# Mutating a nanobody against a VOC domain-containing protein

The target was a VOC domain-containing protein, or possibly one domain of it.

Target sequence: MTQAYLEHVNVTVADANKTAALLVDLFDWHIRWSGPARDGGYTVHAGTTDHYLAVYQPSDGQSRNFPKGAPLNHVAIVVDDLDAVEAKVITRGLKPFNHGDYDPGRRFYFFDDNGIEFEIVSYR

Starting nanobody (VHH) sequence: QVQLVESGGALVQPGGSLRLSCAASGFNILFAEMRWYRQAPGKEREWVAGIMSLGGRTSYEDSVKGRFTISRDDARNTVYLQMNSLKPEDTAVYYCAAHKFPGPRGPRPKLYWGQGTQVTVSS

This is the structural model for those sequences.
């Protein structure tokens, strides 16, 4: 019997290929699949063998931000080399904030261009 | 159904330049990590260069950095390896490879290989 696990989270973005490219660059993830969505939009699945983000682009071309106080607050990704990922975030013109360095591990946050809040954490 | 066809291998003098091409069919290279490998006679196949999916980062084996450039033309579904300042030790069969998932819910990513193209650097 296998334990249930979080397989994916679906996020809505303005440009699925652009968001997926960010994920590939930051986390060395793979594109699992891409193709048309049911409502005429487009989706890209970026992740690993067992886990991914389903990156959905609606047909109307409009991004939809995570409003402050919405039920889904942020997405957290564990990485081995926090400083290396932070450097990539900065190189892409994004702004790390809220750095933490206390038990356990180190972390920082950033918003992508769609207003999705990511937490990047390392326990090394 | 995945097919990779390399071309452009030739005999060239040391210091010369050569451009290899890899035409892909059966998948869209935009969504794959594309790589070049090489295999010299009697040696193991070794990684040379890579380019990440979605126009991502390029990377190179130390001995070719600054001399070789990987690039791609997504519209032609083709990957290139520009090789400059060629040396006799660059002599090998060069292989294009795609690192991608076989399908949406398939197993682990795997490497798909081309047939190779011969590069010979000799005076």
């Amino acid at each position: 019997m296998t334990q249930a696990y979080l397989e994916h989270v679906n996020v809505t973005v303005a440009d699925a290929n652009k968001t997926a490219a960010l994920l590939v660059d930051l986390f060395d993830w793979h594109i699992r699949w891409s193709g048309p969505a049911r409502d005429g939009g487009y989706t890209v699945h970026a992740g690993t063998t067992d886990h991914y983000l389903a990156v959905y682009q609606p047909s109307d071309g409009q991004s939809r931000n995570f409003p402050k106080g919405a039920p889904l607050n942020h997405v957290a990704i564990v990485v081995d080399d926090l400083d290396a990922v932070e450097a990539k975030v900065i190189t892409r013109g994004l702004k790390p904030f809220n750095h933490g360095d206390y038990d356990p591990g180190r972390r920082f946050y950033f918003f992508d261009d769609n207003g999705i809040e990511f937490e990047i954490v390392s326990y090394r | 159904q995945v097919q990779l066809v390399e071309s452009g291998g030739a005999l060239v003098q040391p210091g010369g330049s050569l451009r290899l091409s890899c035409a892909a069919s059966g998948f869209n290279i935009l969504f794959a990590e594309m790589r070049w490998y090489r295999q010299a006679p009697g040696k193991e196949r070794e990684w040379v260069a890579g380019i990440m999916s979605l126009g991502g980062r390029t990377s190179y084996e130390d001995s070719v950095k600054g001399r070789f450039t990987i690039s791609r033309d997504d519209a032609r579904n083709t990957v290139y390896l520009q090789m400059n300042s060629l040396k006799p030790e660059d002599t090998a069969v060069y292989y294009c490879a795609a690192h991608k998932f076989p399908g949406p819910r398939g197993p682990r990513p795997k490497l798909y290989w081309g047939q190779g193209t011969q590069v010979t650097v000799s005076s």

The site on the target comprised a helix running through Asn17 to Asp25, a loop from Asp28 to Ile31, and a strand from Arg32 to Ser34, together with Tyr42, Thr48, Thr49 and Lys88. Residues are numbered sequentially along each chain, not by an antibody scheme.

All structures and effects described here are computed predictions, plausible but untested by experiment. Each mutant was built on the best design so far and compared with it.

## F31L

Binder Phe31, in CDR1, was changed to leucine. Its contacts were unknown, because the starting design could not be placed reliably on the target. The mutation amounted to a predicted downgrade to binding and was dropped. The mutant's placement was also uncertain, so no contact could explain the result.

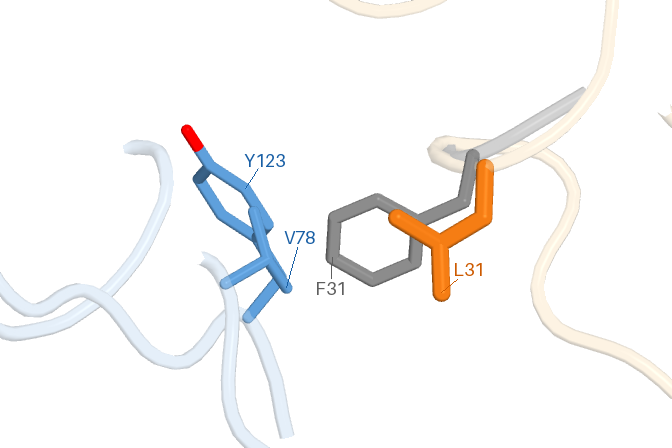
F31L near target Val78 and Tyr123, with the old binder laid onto the new pose (old side chain gray, new side chain orange, target residues blue). Dashes in these pictures mark polar contacts in a single prediction; some don't hold up in repeat predictions, and the text doesn't count them.

## M52I

Binder Met52, in CDR2 and likewise without assignable contacts, became isoleucine. This mutant was predicted to bind worse, and methionine stayed. Its position on the target remained unresolved, leaving the cause open.

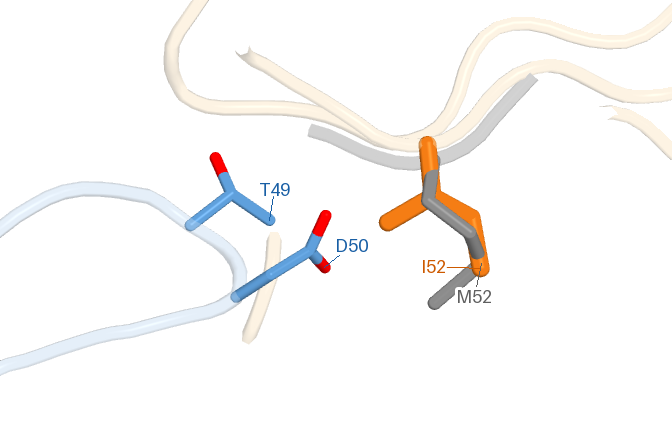
M52I near target Thr49 and Asp50, with the old binder laid onto the new pose.

## H99F

Binder His99, in CDR3, had no known partners when it was replaced by phenylalanine. H99F was predicted to strengthen binding and was carried forward. The nanobody now took up a well-defined position, with Phe99 against target His30. A less polar ring probably made a better packing surface for that histidine.

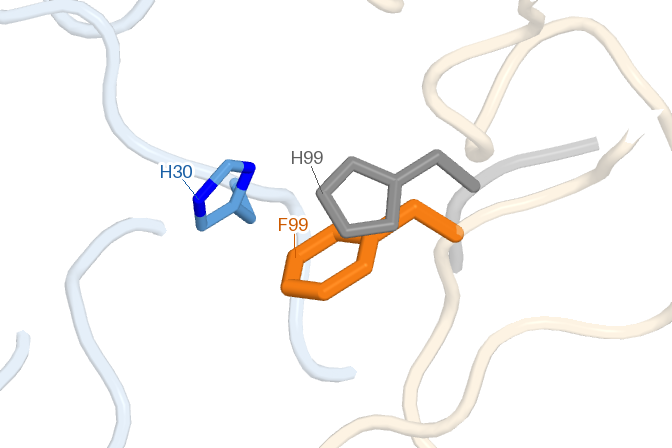
H99F beside target His30.

## R57S

Binder Arg57, in CDR2, became serine. The arginine had formed salt bridges with target Asp25 and Asp28, hydrogen-bonded to the Asp25 backbone, and rested against the like-charged Lys88. R57S was a downgrade to modelled binding and was discarded. The complex lost its clear arrangement, plausibly because a short, neutral side chain could not pair with the aspartates.

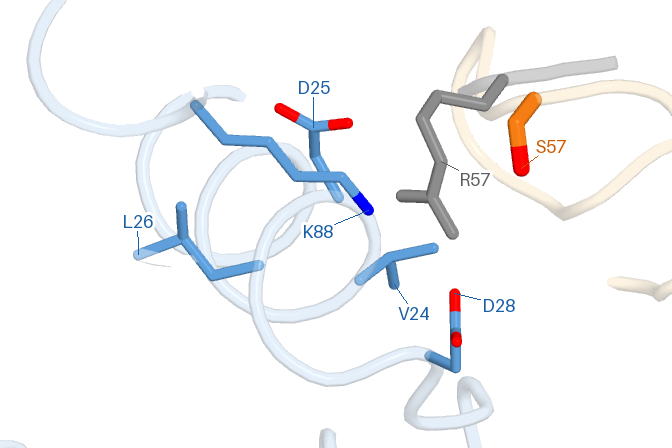
R57S among target Asp25, Asp28 and Lys88.

## R57V

The same binder arginine, with its salt bridges to the target, was next changed to valine. The mutant was predicted to bind far worse, so Arg57 remained. Again no dependable pose emerged. Valine lacks both the charge and the polar hydroxyl that serine offered, which may explain the heavier cost beside an acidic patch.

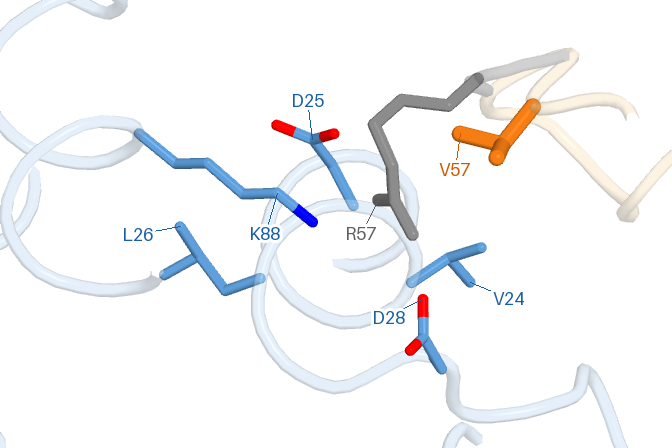
R57V among target Asp25, Asp28 and Lys88.

## S53N

Binder Ser53, in CDR2, only grazed target Val24 and Ile31 before it was changed to asparagine. The mutation was predicted to weaken binding greatly and was rejected. The nanobody could no longer be placed with confidence. Serine's faint contacts did not explain so large a loss, although there may have been little room for a bigger residue.

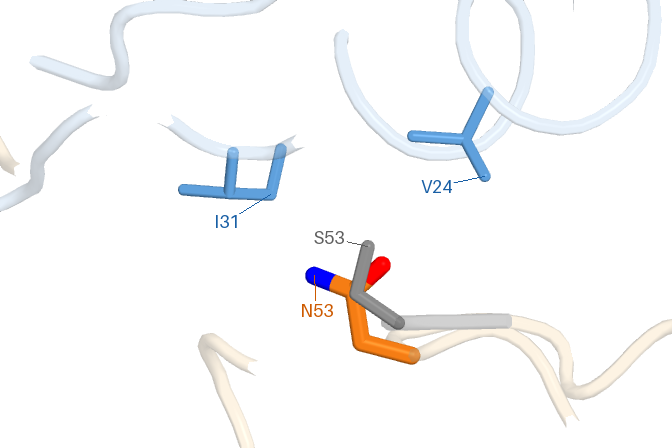
S53N near target Val24 and Ile31, with the mutant laid onto the earlier design's pose.

## M52K

Binder Met52, which now lay against target Val24 and Asp28, became lysine. M52K was a predicted upgrade to binding and joined H99F. Lys52 kept the Val24 contact and formed a salt bridge with Asp28, while binder Arg57 lost its own bridge to Asp28 and its bond to the Asp25 backbone. Lysine seemed to suit this spot because its long hydrocarbon stem can pack as methionine does while its tip supplies a complementary charge.

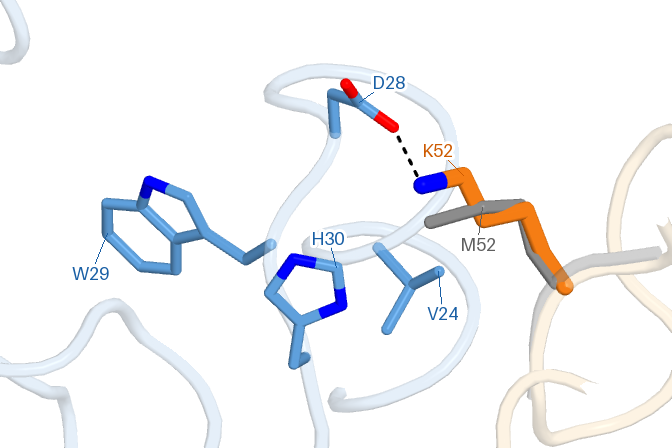
M52K with target Val24, Asp28, Trp29 and His30.

## L54F

Binder Leu54, in CDR2, sat against target Asn17, Ala20, Ala21 and Ile31. With phenylalanine in its place, the nanobody was expected to bind worse, and leucine was retained. The ring touched all the same residues and added Val24. Extra contact did not mean a better fit, perhaps because the bulkier ring crowded the helix.

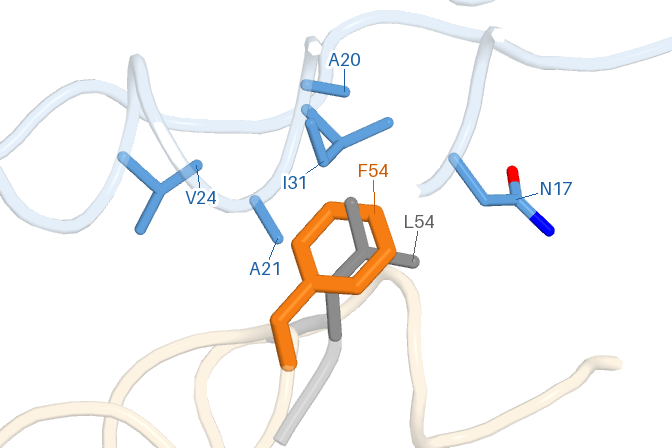
L54F with target Asn17, Ala20, Ala21, Val24 and Ile31.

## F31Y

Binder Phe31, now in contact with target Asn17, Ile31 and Ser34, became tyrosine. Binding was predicted to be about unchanged, and Phe31 stayed. Tyrosine preserved those contacts, reached target Val44, and hydrogen-bonded to Asn17 and Tyr42. The new bonds may only have repaid the cost of stripping water from the hydroxyl.

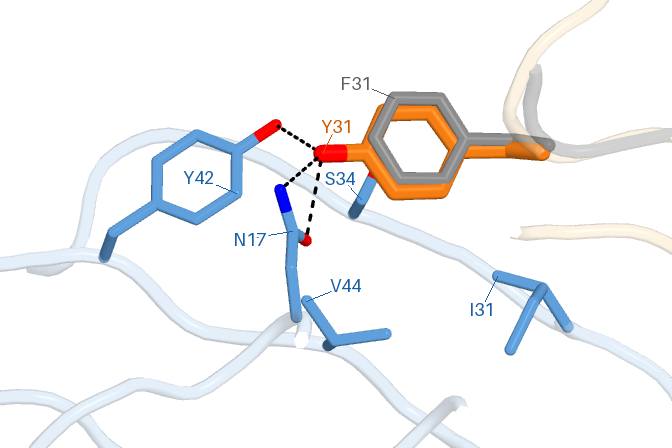
F31Y with target Asn17, Ile31, Ser34, Tyr42 and Val44.

## F99R

Binder Phe99, the partner of target His30, was changed to arginine. F99R was a large downgrade to predicted binding and was set aside. Arg99 still lay against His30 and added a hydrogen bond to it, and binder Phe101 also came to touch that histidine. These contacts did not account for the loss; one possibility was the cost of partly burying a charge.

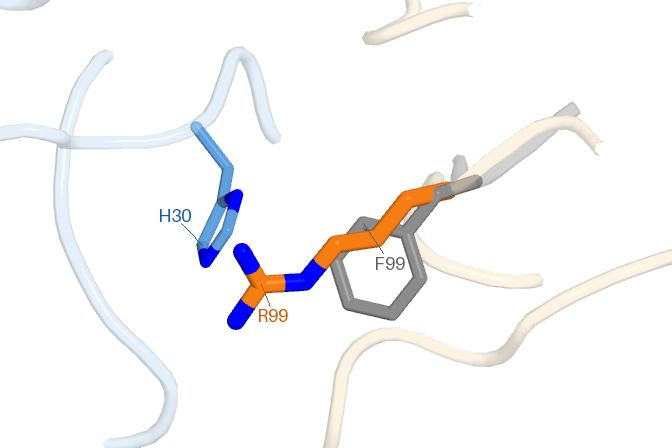
F99R beside target His30.

## E33D

Binder Glu33, in CDR1, hydrogen-bonded to target His30 and was shortened to aspartate. The mutant was computed to bind better and became the best design so far. Asp33 kept the bond, and binder Lys52 gained one to the backbone of target Trp29. The shorter acid may have made the same interaction with less flexibility to give up, while letting the lysine settle.

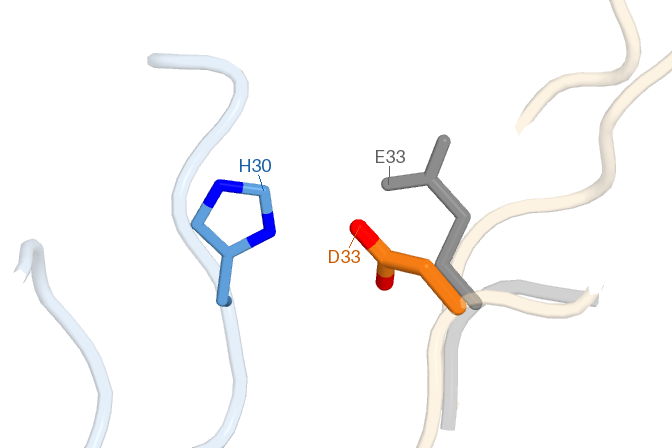
E33D beside target His30.

## F31T

Binder Phe31, still against target Asn17, Ile31 and Ser34, became threonine. F31T was predicted to weaken binding sharply and was not kept. Threonine reached only Ile31, which binder Ser53 now also contacted. Since tyrosine had been tolerated here, a broad ring was probably needed to span the gap from helix to strand.

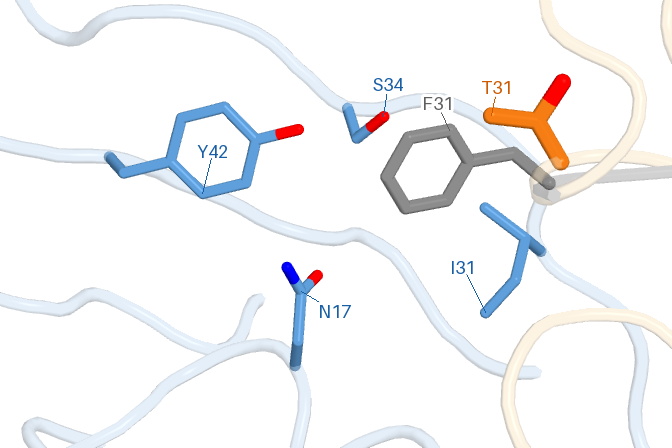
F31T with target Asn17, Ile31, Ser34 and Tyr42.

## R108K

Binder Arg108, in CDR3, leaned on target Thr49 and was changed to lysine. R108K was essentially neutral for modelled binding, so arginine remained. Lysine made the same contact, suggesting that either long, basic side chain could serve.

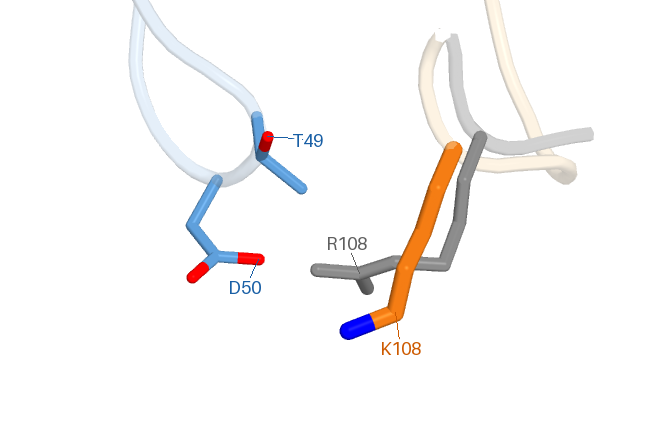
R108K near target Thr49 and Asp50.

## F101I

Binder Phe101, in CDR3, touched target Arg32 and Thr49 and was replaced by isoleucine. The mutant was predicted to bind worse and was dropped. Ile101 kept only Arg32.

Elsewhere, binder Arg105 met target Trp33, binder Gly106 formed a backbone hydrogen bond with Arg32, and binder Pro109 met His30. However, target His30 lost its hydrogen bonds to binder Asp33 and Lys52 and its contact with Phe99. The smaller residue apparently let CDR3 shift at the expense of this network.

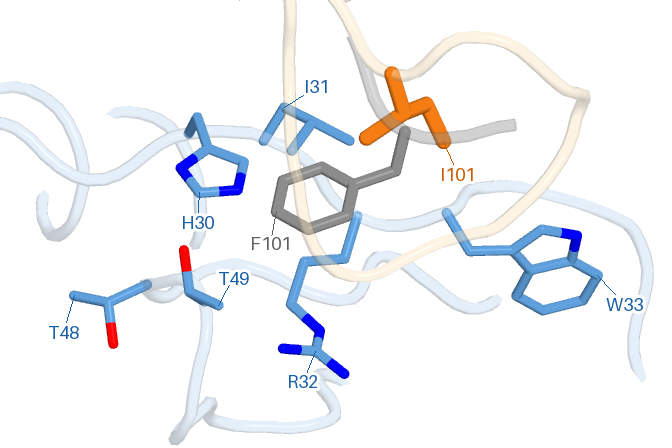
F101I with target His30, Arg32, Trp33 and Thr49.

## F101W

Binder Phe101, again starting against target Arg32 and Thr49, became tryptophan. F101W was predicted to strengthen binding and was added to H99F/M52K/E33D. Trp101 held both contacts and extended to target His30, Ile31 and Thr48. The wider indole ring likely filled the space between the target's two loops more completely.

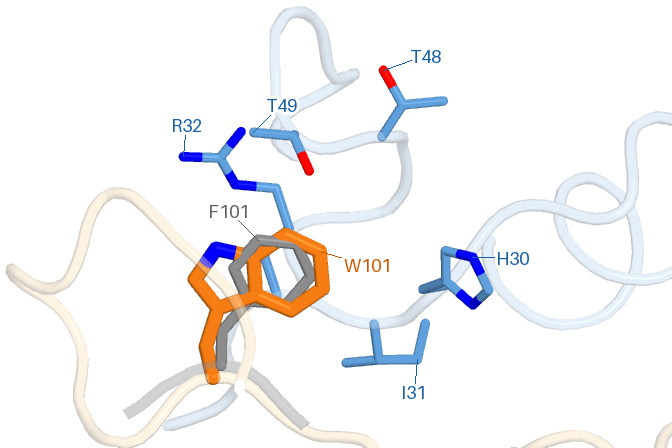
F101W with target His30, Ile31, Arg32, Thr48 and Thr49.

## W101L

Binder Trp101, spanning target His30 to Arg32 as well as Thr48 and Thr49, was changed to leucine. This was a steep downgrade to predicted binding, and tryptophan stayed. Leu101 touched only target Arg32 and Trp33. Binder Pro104 gained a backbone hydrogen bond to Trp33 and binder Pro109 met His30, but binder Asp33 and Lys52 lost their bonds to that histidine. As with isoleucine, a smaller aliphatic residue seemed unable to hold CDR3 in place.

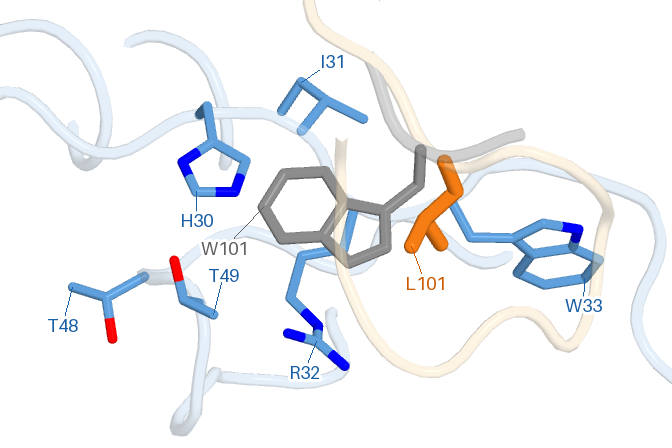
W101L with target His30, Ile31, Arg32, Trp33, Thr48 and Thr49.

## L54W

Binder Leu54, resting on target Asn17, Ala20, Ala21 and Ile31, became tryptophan. The mutant was expected to bind far worse and was rejected. No trustworthy pose was obtained. The penalty had grown from phenylalanine to tryptophan, consistent with limited space against the helix.

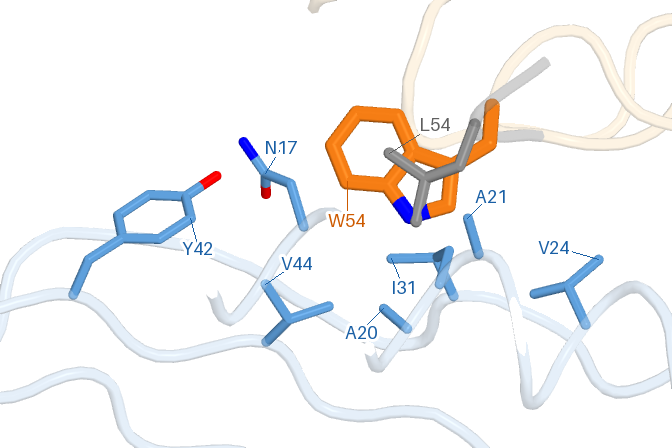
L54W with target Asn17, Ala20, Ala21, Val24, Ile31, Tyr42 and Val44.

## The final design

The best design overall was E33D/M52K/H99F/F101W. It was predicted to bind far better than the starting nanobody, and its interface was modelled with confidence.

Final sequence: QVQLVESGGALVQPGGSLRLSCAASGFNILFADMRWYRQAPGKEREWVAGIKSLGGRTSYEDSVKGRFTISRDDARNTVYLQMNSLKPEDTAVYYCAAFKWPGPRGPRPKLYWGQGTQVTVSS

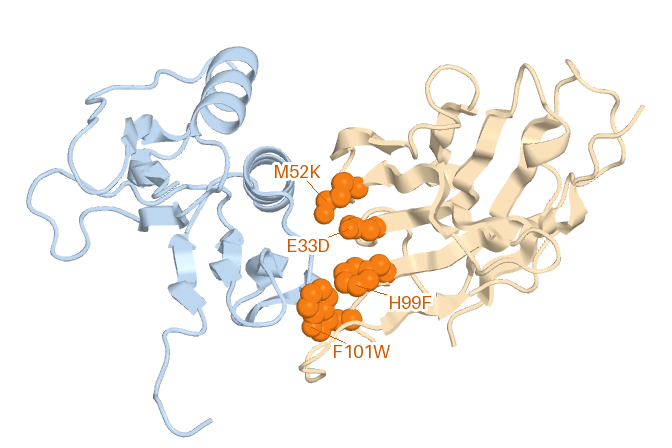
The final complex, with the target pale blue, the binder pale orange and the side chains that differ from the start as orange spheres.

## What this target wants from a binder

The predictions favored a binder that surrounded target His30 with phenylalanine at position 99, tryptophan at 101 and a short, hydrogen-bonding acid at 33. They also favored long, positive side chains facing the target's aspartates, with binder Lys52 paired to Asp28 and binder Arg57 to Asp25. Around target Asn17 and Ile31, they favored phenylalanine or tyrosine at binder position 31 and the more compact leucine at 54. Binder position 108 accepted arginine or lysine.

The changes to avoid in the binder, by the same predictions, were smaller nonaromatic residues at 31 or 101, short neutral residues at 57, arginine at 99, asparagine at 53 and aromatic rings at 54. Added bulk helped at 101 but hurt at 54, so side-chain size had to be matched to each part of the site.